Researcher: An exposed tryptophan sits amid the strands of this site on CyaY, an iron-sulfur cluster assembly protein from Neisseriales. The binder is a nanobody, numbered sequentially and not by an antibody scheme.

The target sequence is: MTESEFLNLTDGIFSRIEAAIDDAGTDADYLTNGNVLEIEFDNGSKIVVNRHTANQELWIAAKSGGYHFARSGEQWIAARDGAEFFSTLSAAIRDASGEDFQLEA

The starting nanobody is: QWQLVESGGGLVQAGGSLRLSCTASGFTVSDAYFGWYRQTAGNEREWVAFIIEGDYTVYADSVEGRFTISRDNAKNTVYLQMNSLKPEDTAVYYCAAWPYSYSLGYYVEYWGQGTPVTVSS

Predicted complex (target, then binder):
């Protein structure tokens, strides 16, 4: 995948995350700064989603730790344990907000 | 074998400062994402700060404006500068890193053993 294709794909992913937060009414704000999407919850907790352009990966930093995902077919999969990006992010948002949240792949 | 070793903890009065260090062995700090976490007795660890690609830094609200994470590639060390310390900052502080393993082909997770910080009122 070219760098341009990666950036376009992950721009769409960031937009989907933002829209899902808005649609669910989650008590959170978000800010995109280049390759970084910060999600800040009203209780002061944060989740960071980063796209690593050189390795073409997505990263989540949350209270529970850091998770790295590579493109595998149409999914984003953690090579370490097979976890899926959207499922992992949804769980992190539920944990941080205390509310139901589900982001579809 | 890869390791992280924290240092710099101790006893300090409220309003004081400390600098924590996290020195990596076996991998370079410029190639890894780093985080500081802290834990009080009977509670879950909480995230404090991250430093990621391009030296982008992110902080928990409770420490933003008071703490600064940085790295020194020449010393293979990540720092947490803690200013304007409060009794609520009393915890064991842990460094965590996610270096890329070329031999395994993915990121691996390392934690230090922790360095205790006590802030007296």
């Amino acid at each position: 995948m070219t760098e341009s294709e990666f950036l376009n794909l992950t721009d769409g992913i960031f937009s989907r995350i933002e829209a899902a937060i808005d649609d669910a009414g989650t008590d959170a704000d978000y800010l995109t700064n280049g390759n970084v999407l910060e999600i800040e919850f009203d209780n002061g907790s944060k989740i960071v989603v980063n796209r690593h352009t050189a390795n073409q990966e997505l990263w989540i930093a949350a209270k529970s730790g850091g998770y790295h995902f590579a493109r595998s077919g149409e999914q984003w999969i953690a090579a370490r344990d097979g976890a899926e990006f959207f499922s992992t992010l949804s769980a992190a948002i539920r944990d941080a907000s205390g509310e139901d949240f589900q982001l579809e792949a | 074998q890869w390791q992280l070793v924290e240092s710099g903890g101790g006893l300090v009065q409220a309003g004081g400062s400390l600098r924590l260090s996290c020195t990596a062995s076996g991998f370079t700090v410029s190639d890894a994402y780093f985080g500081w976490y802290r834990q009080t007795a009977g509670n879950e660890r909480e995230w404090v700060a991250f430093i990621i690609e391009g030296d982008y830094t992110v902080y928990a609200d409770s420490v933003e404006g008071r703490f600064t994470i940085s790295r020194d590639n020449a010393k293979n060390t990540v720092y947490l500068q803690m200013n304007s310390l409060k009794p609520e900052d009393t915890a064991v502080y842990y460094c965590a890193a996610w270096p890329y393993s070329y031999s395994l082909g993915y990121y691996v997770e390392y934690w230090g053993q922790g360095t205790p910080v006590t802030v007296s009122s």

Modeller: That tryptophan is target W59, contacted by binder Y33 in CDR1 and F50 and I52 in CDR2. All structures and binding changes here are computed, not measured. Each variant is compared with the parent sequence, the best design up to that point.

Researcher: What does Y to F at position 56, in CDR2, do?

Modeller: It ranks worse. The ring still rests on target N33 and V36 but loses its contact with target E38, which suggests that the hydroxyl's hydrogen bond there matters. Binder E109 also loses its salt bridge to target R80.

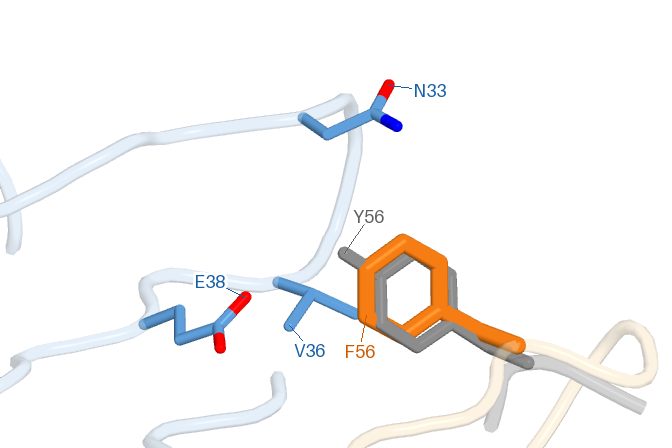
Y to F at position 56, with the old side chain gray, the new one orange, and target N33, V36 and E38 blue. Here and below, any dashes link polar atoms that lie close in one sampled model; some don't hold up in repeat predictions, and the text doesn't count them.

Researcher: And F to K at position 50 with E to Q at position 53?

Modeller: Predicted affinity is far lower, and no reliable pose emerges. In the parent sequence, F50 lies against target W59 and A61, and E53 against target H52. Burying a charge on that nonpolar patch is a plausible cause, though neither substitution is isolated.

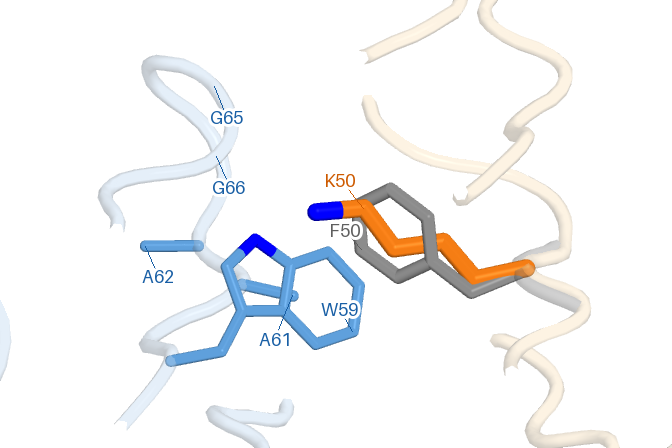
F to K at position 50, overlaid on the parent pose, with target W59, A61 and A62.

Researcher: What about Y to T at position 56 with Y to D at position 59?

Modeller: The modelled interface deteriorates. Threonine seems too short to reach target N33, V36 and E38, while binder D59 keeps the backbone hydrogen bond to target K46. The pose shifts, and salt bridges from binder E64 to target K46 and binder E109 to target R80 disappear.

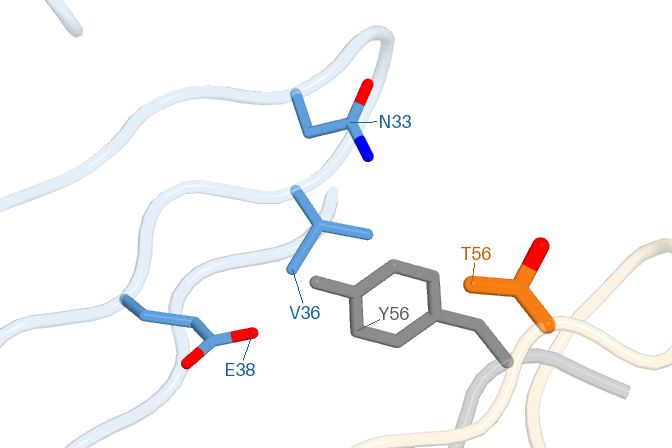
Y to T at position 56, with target N33, V36 and E38.

Researcher: How does I to R at position 52 fare?

Modeller: It ranks far worse, with no dependable pose. Binder I52 nestles among target V36, N50 and W59, where a long, charged side chain probably fits poorly.

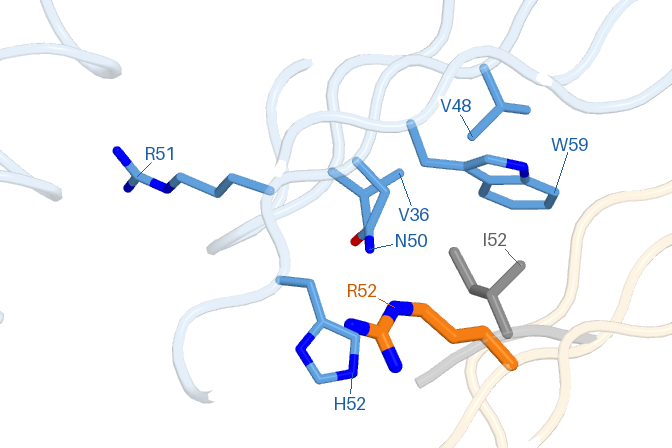
I to R at position 52, overlaid on the parent pose, with target V36, N50 and W59.

Researcher: And I to W at position 52?

Modeller: That is also expected to hurt badly, and the complex cannot be placed with confidence. Tryptophan is hydrophobic like isoleucine, so the likely problem is bulk beside target V36 and W59.

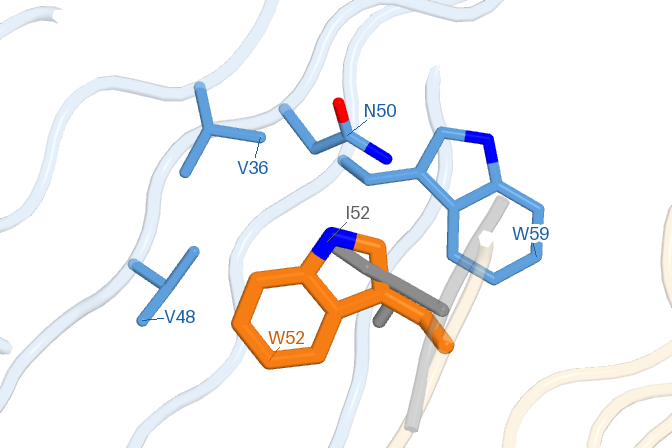
I to W at position 52, with target V36, V48, N50 and W59.

Researcher: What happens with Y to Q at position 59?

Modeller: It is predicted to be neutral, so the parent sequence stays. This position bonds to target K46 through its backbone, which glutamine can also do. Elsewhere, binder F50 loses contact with target W59 and binder E109 with target R80, at no evident net cost.

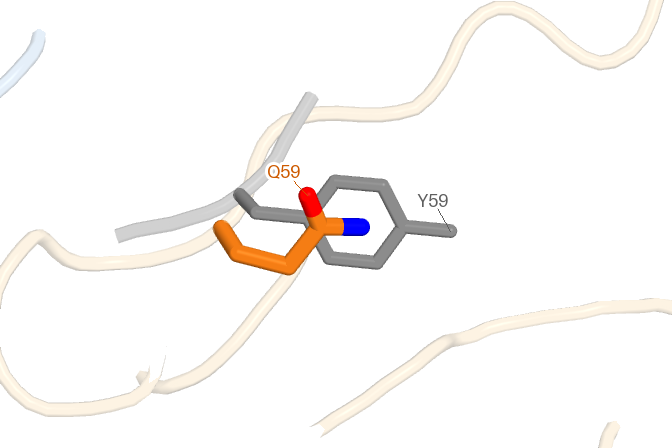
Y to Q at position 59, with no target residue near enough to draw.

Researcher: Take Y to E at position 33 with Y to R at position 106, in CDR3.

Modeller: This variant ranks better and becomes the parent sequence. Binder E33 stays against target H52 and W59, trading tyrosine's hydrogen bond to target N50 for bonds to H52 and H68. Binder R106 only grazes target A79, whereas tyrosine covered A79 and R80. A carboxylate plausibly suits the histidines, but either substitution could contribute.

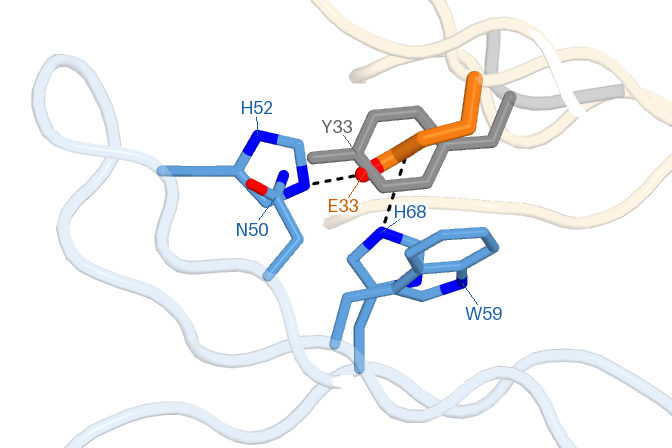
Y to E at position 33, with target N50, H52, W59 and H68.

Researcher: What of I to Y at position 52 with V to N at position 58, both in CDR2?

Modeller: Predicted affinity falls sharply, and the pose is uncertain. In the parent sequence, I52 touches target N50 and W59, and V58 touches target E38 and V48. Tyrosine may crowd the first spot, while asparagine may weaken nonpolar packing at the second.

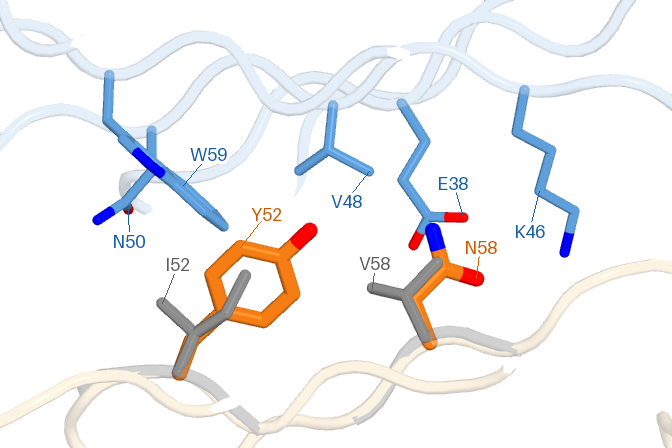
I to Y at position 52 and V to N at position 58, overlaid on the parent pose, with target E38, V48, N50 and W59.

Researcher: And F to I at position 50 with Y to D at position 59?

Modeller: The modelled interface improves, and both are carried forward. Binder I50 keeps contact with target W59 and reaches V48 instead of A61, perhaps because a branched chain fits the sheet more snugly. Binder D59 retains the backbone bond to target K46. Binder E46 and E53 gain contacts with target K63 and H52 respectively, while binder E33 lets go of target H52 and binder E64 of target K46. The credit belongs to the pair.

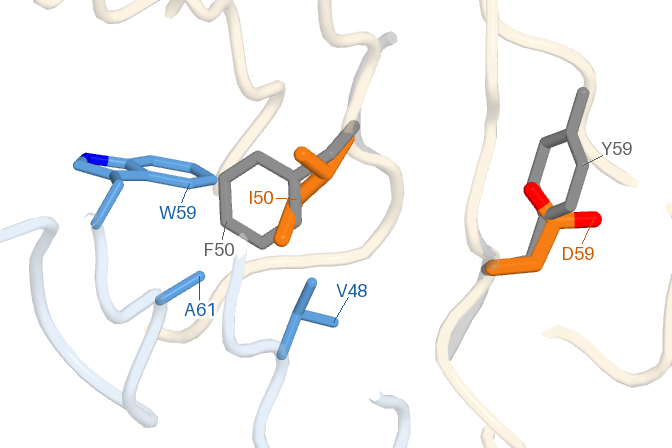
F to I at position 50 and Y to D at position 59, with target V48, W59 and A61.

Researcher: In CDR3, what about Y to T at position 100 with Y to S at position 107?

Modeller: The pair is predicted to be deleterious. Position 100 swaps contact with target H52 for a hydrogen bond to target N55. Serine, however, has no stable contact, whereas binder Y107 bonds to the backbone of target G66 and leans on H68 and R80. That loss probably outweighs the gain.

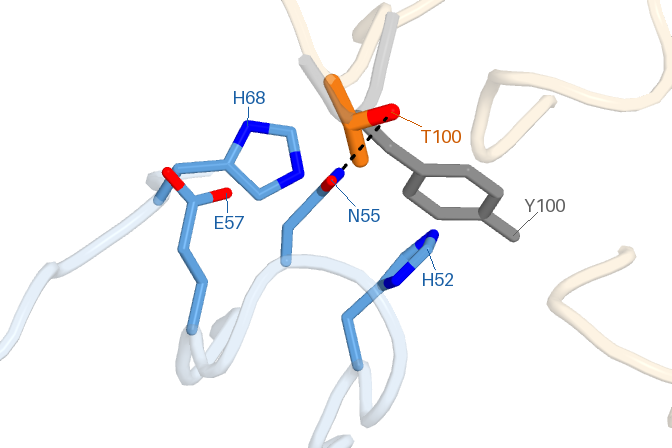
Y to T at position 100, with target H52, N55, E57 and H68.

Researcher: How about E to L at position 33 with P to N at position 99?

Modeller: It ranks far worse. Leucine still touches target W59 but cannot hydrogen bond to H68, and asparagine loses proline's faint contact with that histidine. Framework contacts with target K63 and S64 also go, and new ones from binder W98 and Y107 apparently cannot compensate.

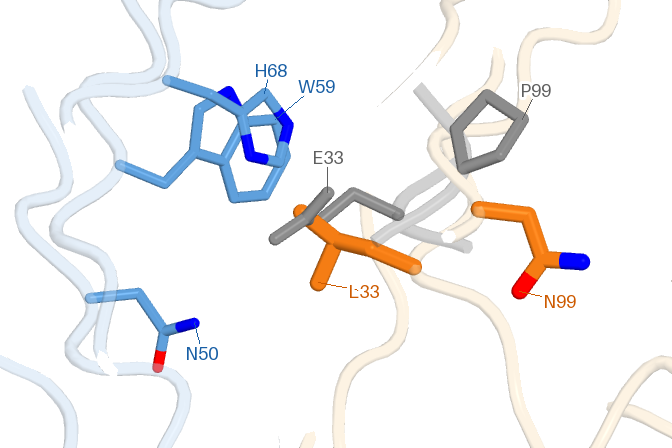
E to L at position 33 and P to N at position 99, with target N50, W59 and H68.

Researcher: And E to N at position 53 with W to Y at position 98?

Modeller: Predicted affinity is about unchanged, and neither is kept. Binder N53 bonds to target N50 in place of touching H52, which binder E33 now engages. In CDR3, Y98 preserves tryptophan's contact with target W59 and its bond to the G66 backbone, so another aromatic donor seems able to serve.

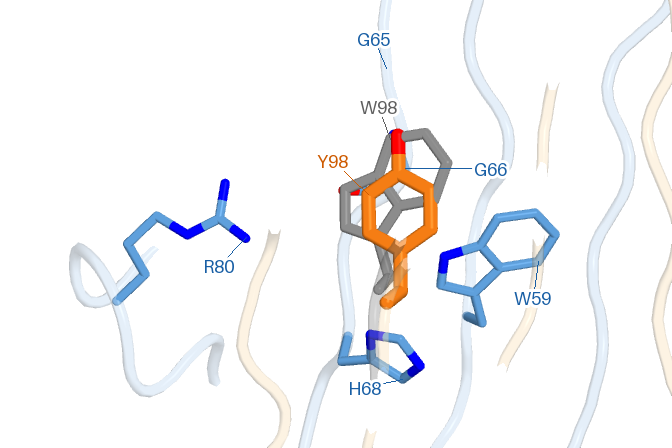
W to Y at position 98, with target W59, G65, G66 and H68.

Researcher: What does S to D at position 101, in CDR3, do?

Modeller: It is predicted to be beneficial and joins the parent sequence. Serine only brushes target N55, and aspartate has no lasting contact, so direct contacts do not explain the gain. The effect may be indirect: binder E33 adds hydrogen bonds to target N50 and H52, although some packing by binder E33, E53 and W98 is lost.

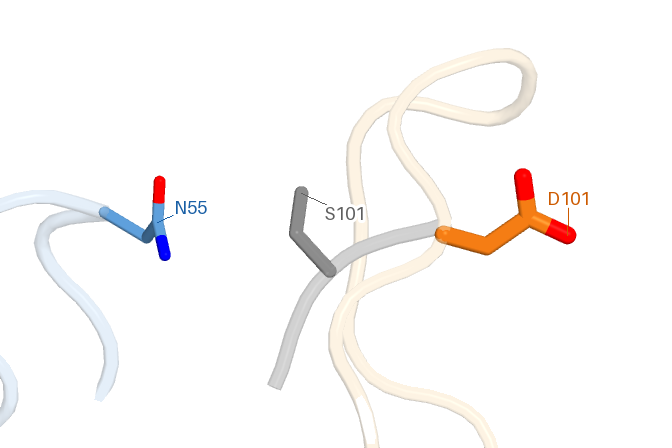
S to D at position 101, with target N55.

Researcher: What about E to F at position 33?

Modeller: The modelled interface deteriorates severely, leaving no trustworthy pose. Phenylalanine cannot make glutamate's hydrogen bonds to target N50, H52 and H68. As a lone substitution, it is good evidence that this polar cluster prefers a polar partner.

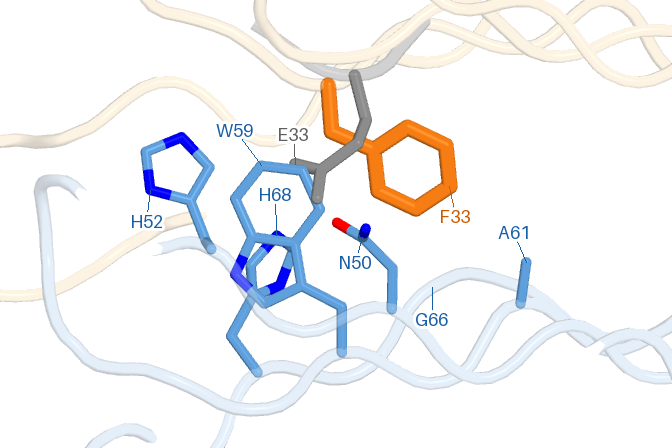
E to F at position 33, with target N50, H52, W59 and H68.

Researcher: And E to F at position 33 combined with I to Y at position 50?

Modeller: That ranks far worse too, again without a reliable pose. Tyrosine offers no rescue for the missing glutamate, and may crowd the place where isoleucine meets target V48 and W59.

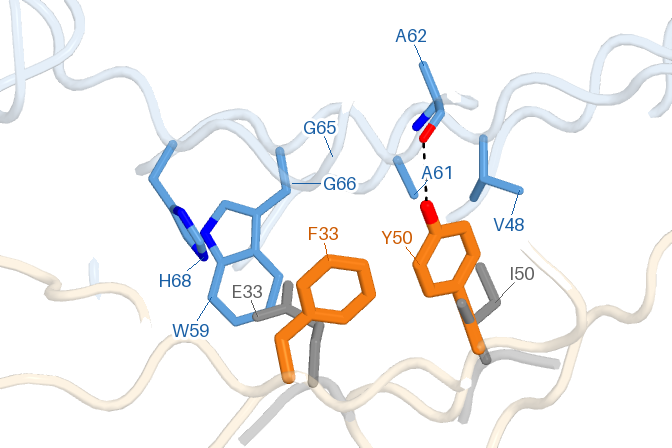
E to F at position 33 and I to Y at position 50, with target V48, W59 and H68.

Researcher: How does I to V at position 52 fare with Y to R at position 100?

Modeller: It ranks about level, so the parent sequence stands. Valine keeps target N50 and W59 but no longer reaches V36. Arginine stays against target N55 and adds a salt bridge to E57, while binder W47 picks up target V48. The gains and the loss may cancel.

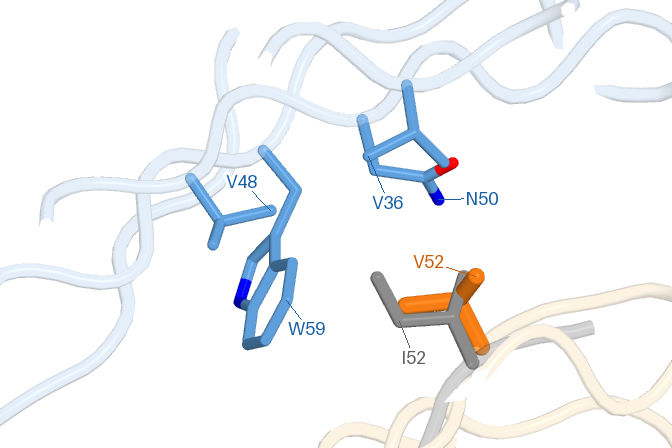
I to V at position 52, with target V36, V48, N50 and W59.

Researcher: Consider I to F at position 50 with V to I at position 58.

Modeller: Predicted affinity is far lower. Binder F50 touches target W59 and A61, giving up V48, while binder I58 keeps valine's contacts with target E38 and V48. Binder E46 loses target K63, and binder W47 loses its bond to the target A62 backbone. The added bulk may push the framework away.

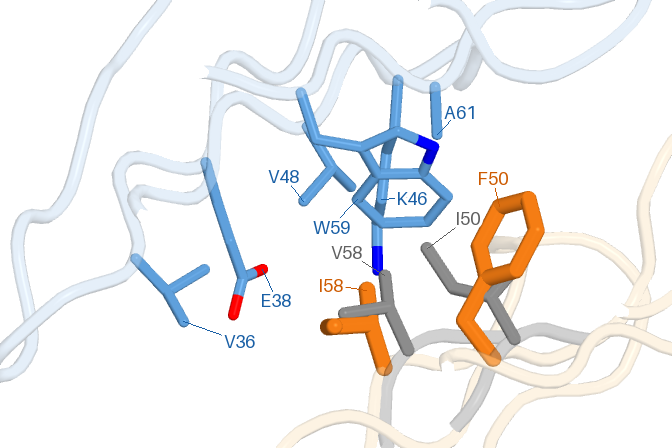
I to F at position 50 and V to I at position 58, with target E38, V48, W59 and A61.

Researcher: And E to Y at position 33 with W to F at position 98?

Modeller: The pair is expected to hurt greatly, and no convincing pose results. It removes the carboxylate serving target N50, H52 and H68, along with the donor to the target G66 backbone. Either loss could be responsible.

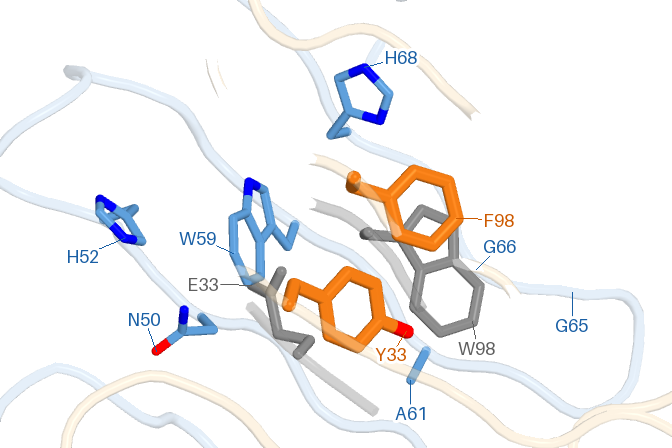
E to Y at position 33 and W to F at position 98, with target N50, H52, W59, G66 and H68.

Researcher: Which design comes out best overall?

Modeller: The one carrying Y to E at position 33, F to I at position 50, Y to D at position 59, S to D at position 101 and Y to R at position 106. It ranks far better than the start, with a confidently predicted interface.

Its sequence is: QWQLVESGGGLVQAGGSLRLSCTASGFTVSDAEFGWYRQTAGNEREWVAIIIEGDYTVDADSVEGRFTISRDNAKNTVYLQMNSLKPEDTAVYYCAAWPYDYSLGRYVEYWGQGTPVTVSS

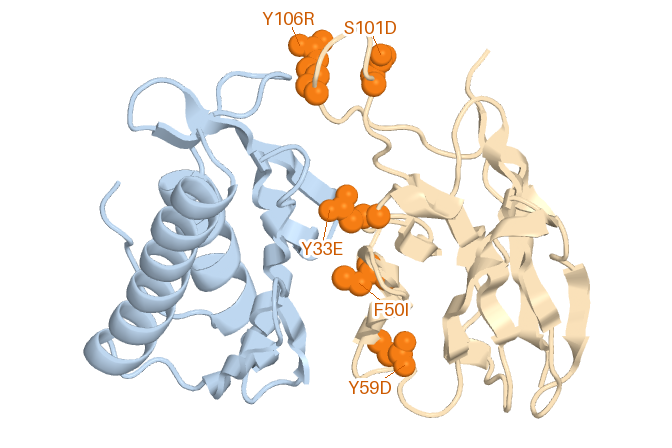
The final complex, with the target pale blue, the binder pale orange, and side chains that differ from the start as orange spheres.

Researcher: So what does this target want from a binder?

Modeller: The predictions favor compact, branched hydrophobic residues at binder positions 50, 52 and 58, covering target V36, V48 and W59. Beside them, they favor glutamate at position 33, bonding to target N50, H52 and H68.

Around that core, they prefer aromatics that can hydrogen bond: binder Y56 to target E38, binder W98 or perhaps tyrosine to the target G66 backbone, and binder Y107 to target H52 and N55. Framework W47 holds the target backbone at A62 and K63. Binder position 59 works through its backbone and appears tolerant, while aspartate at 101 is favored without a steady contact.

The predictions argue against purely nonpolar side chains at 33, bulky or positively charged ones at 50 and 52, and variants that strip the outer aromatics of their hydrogen bonds.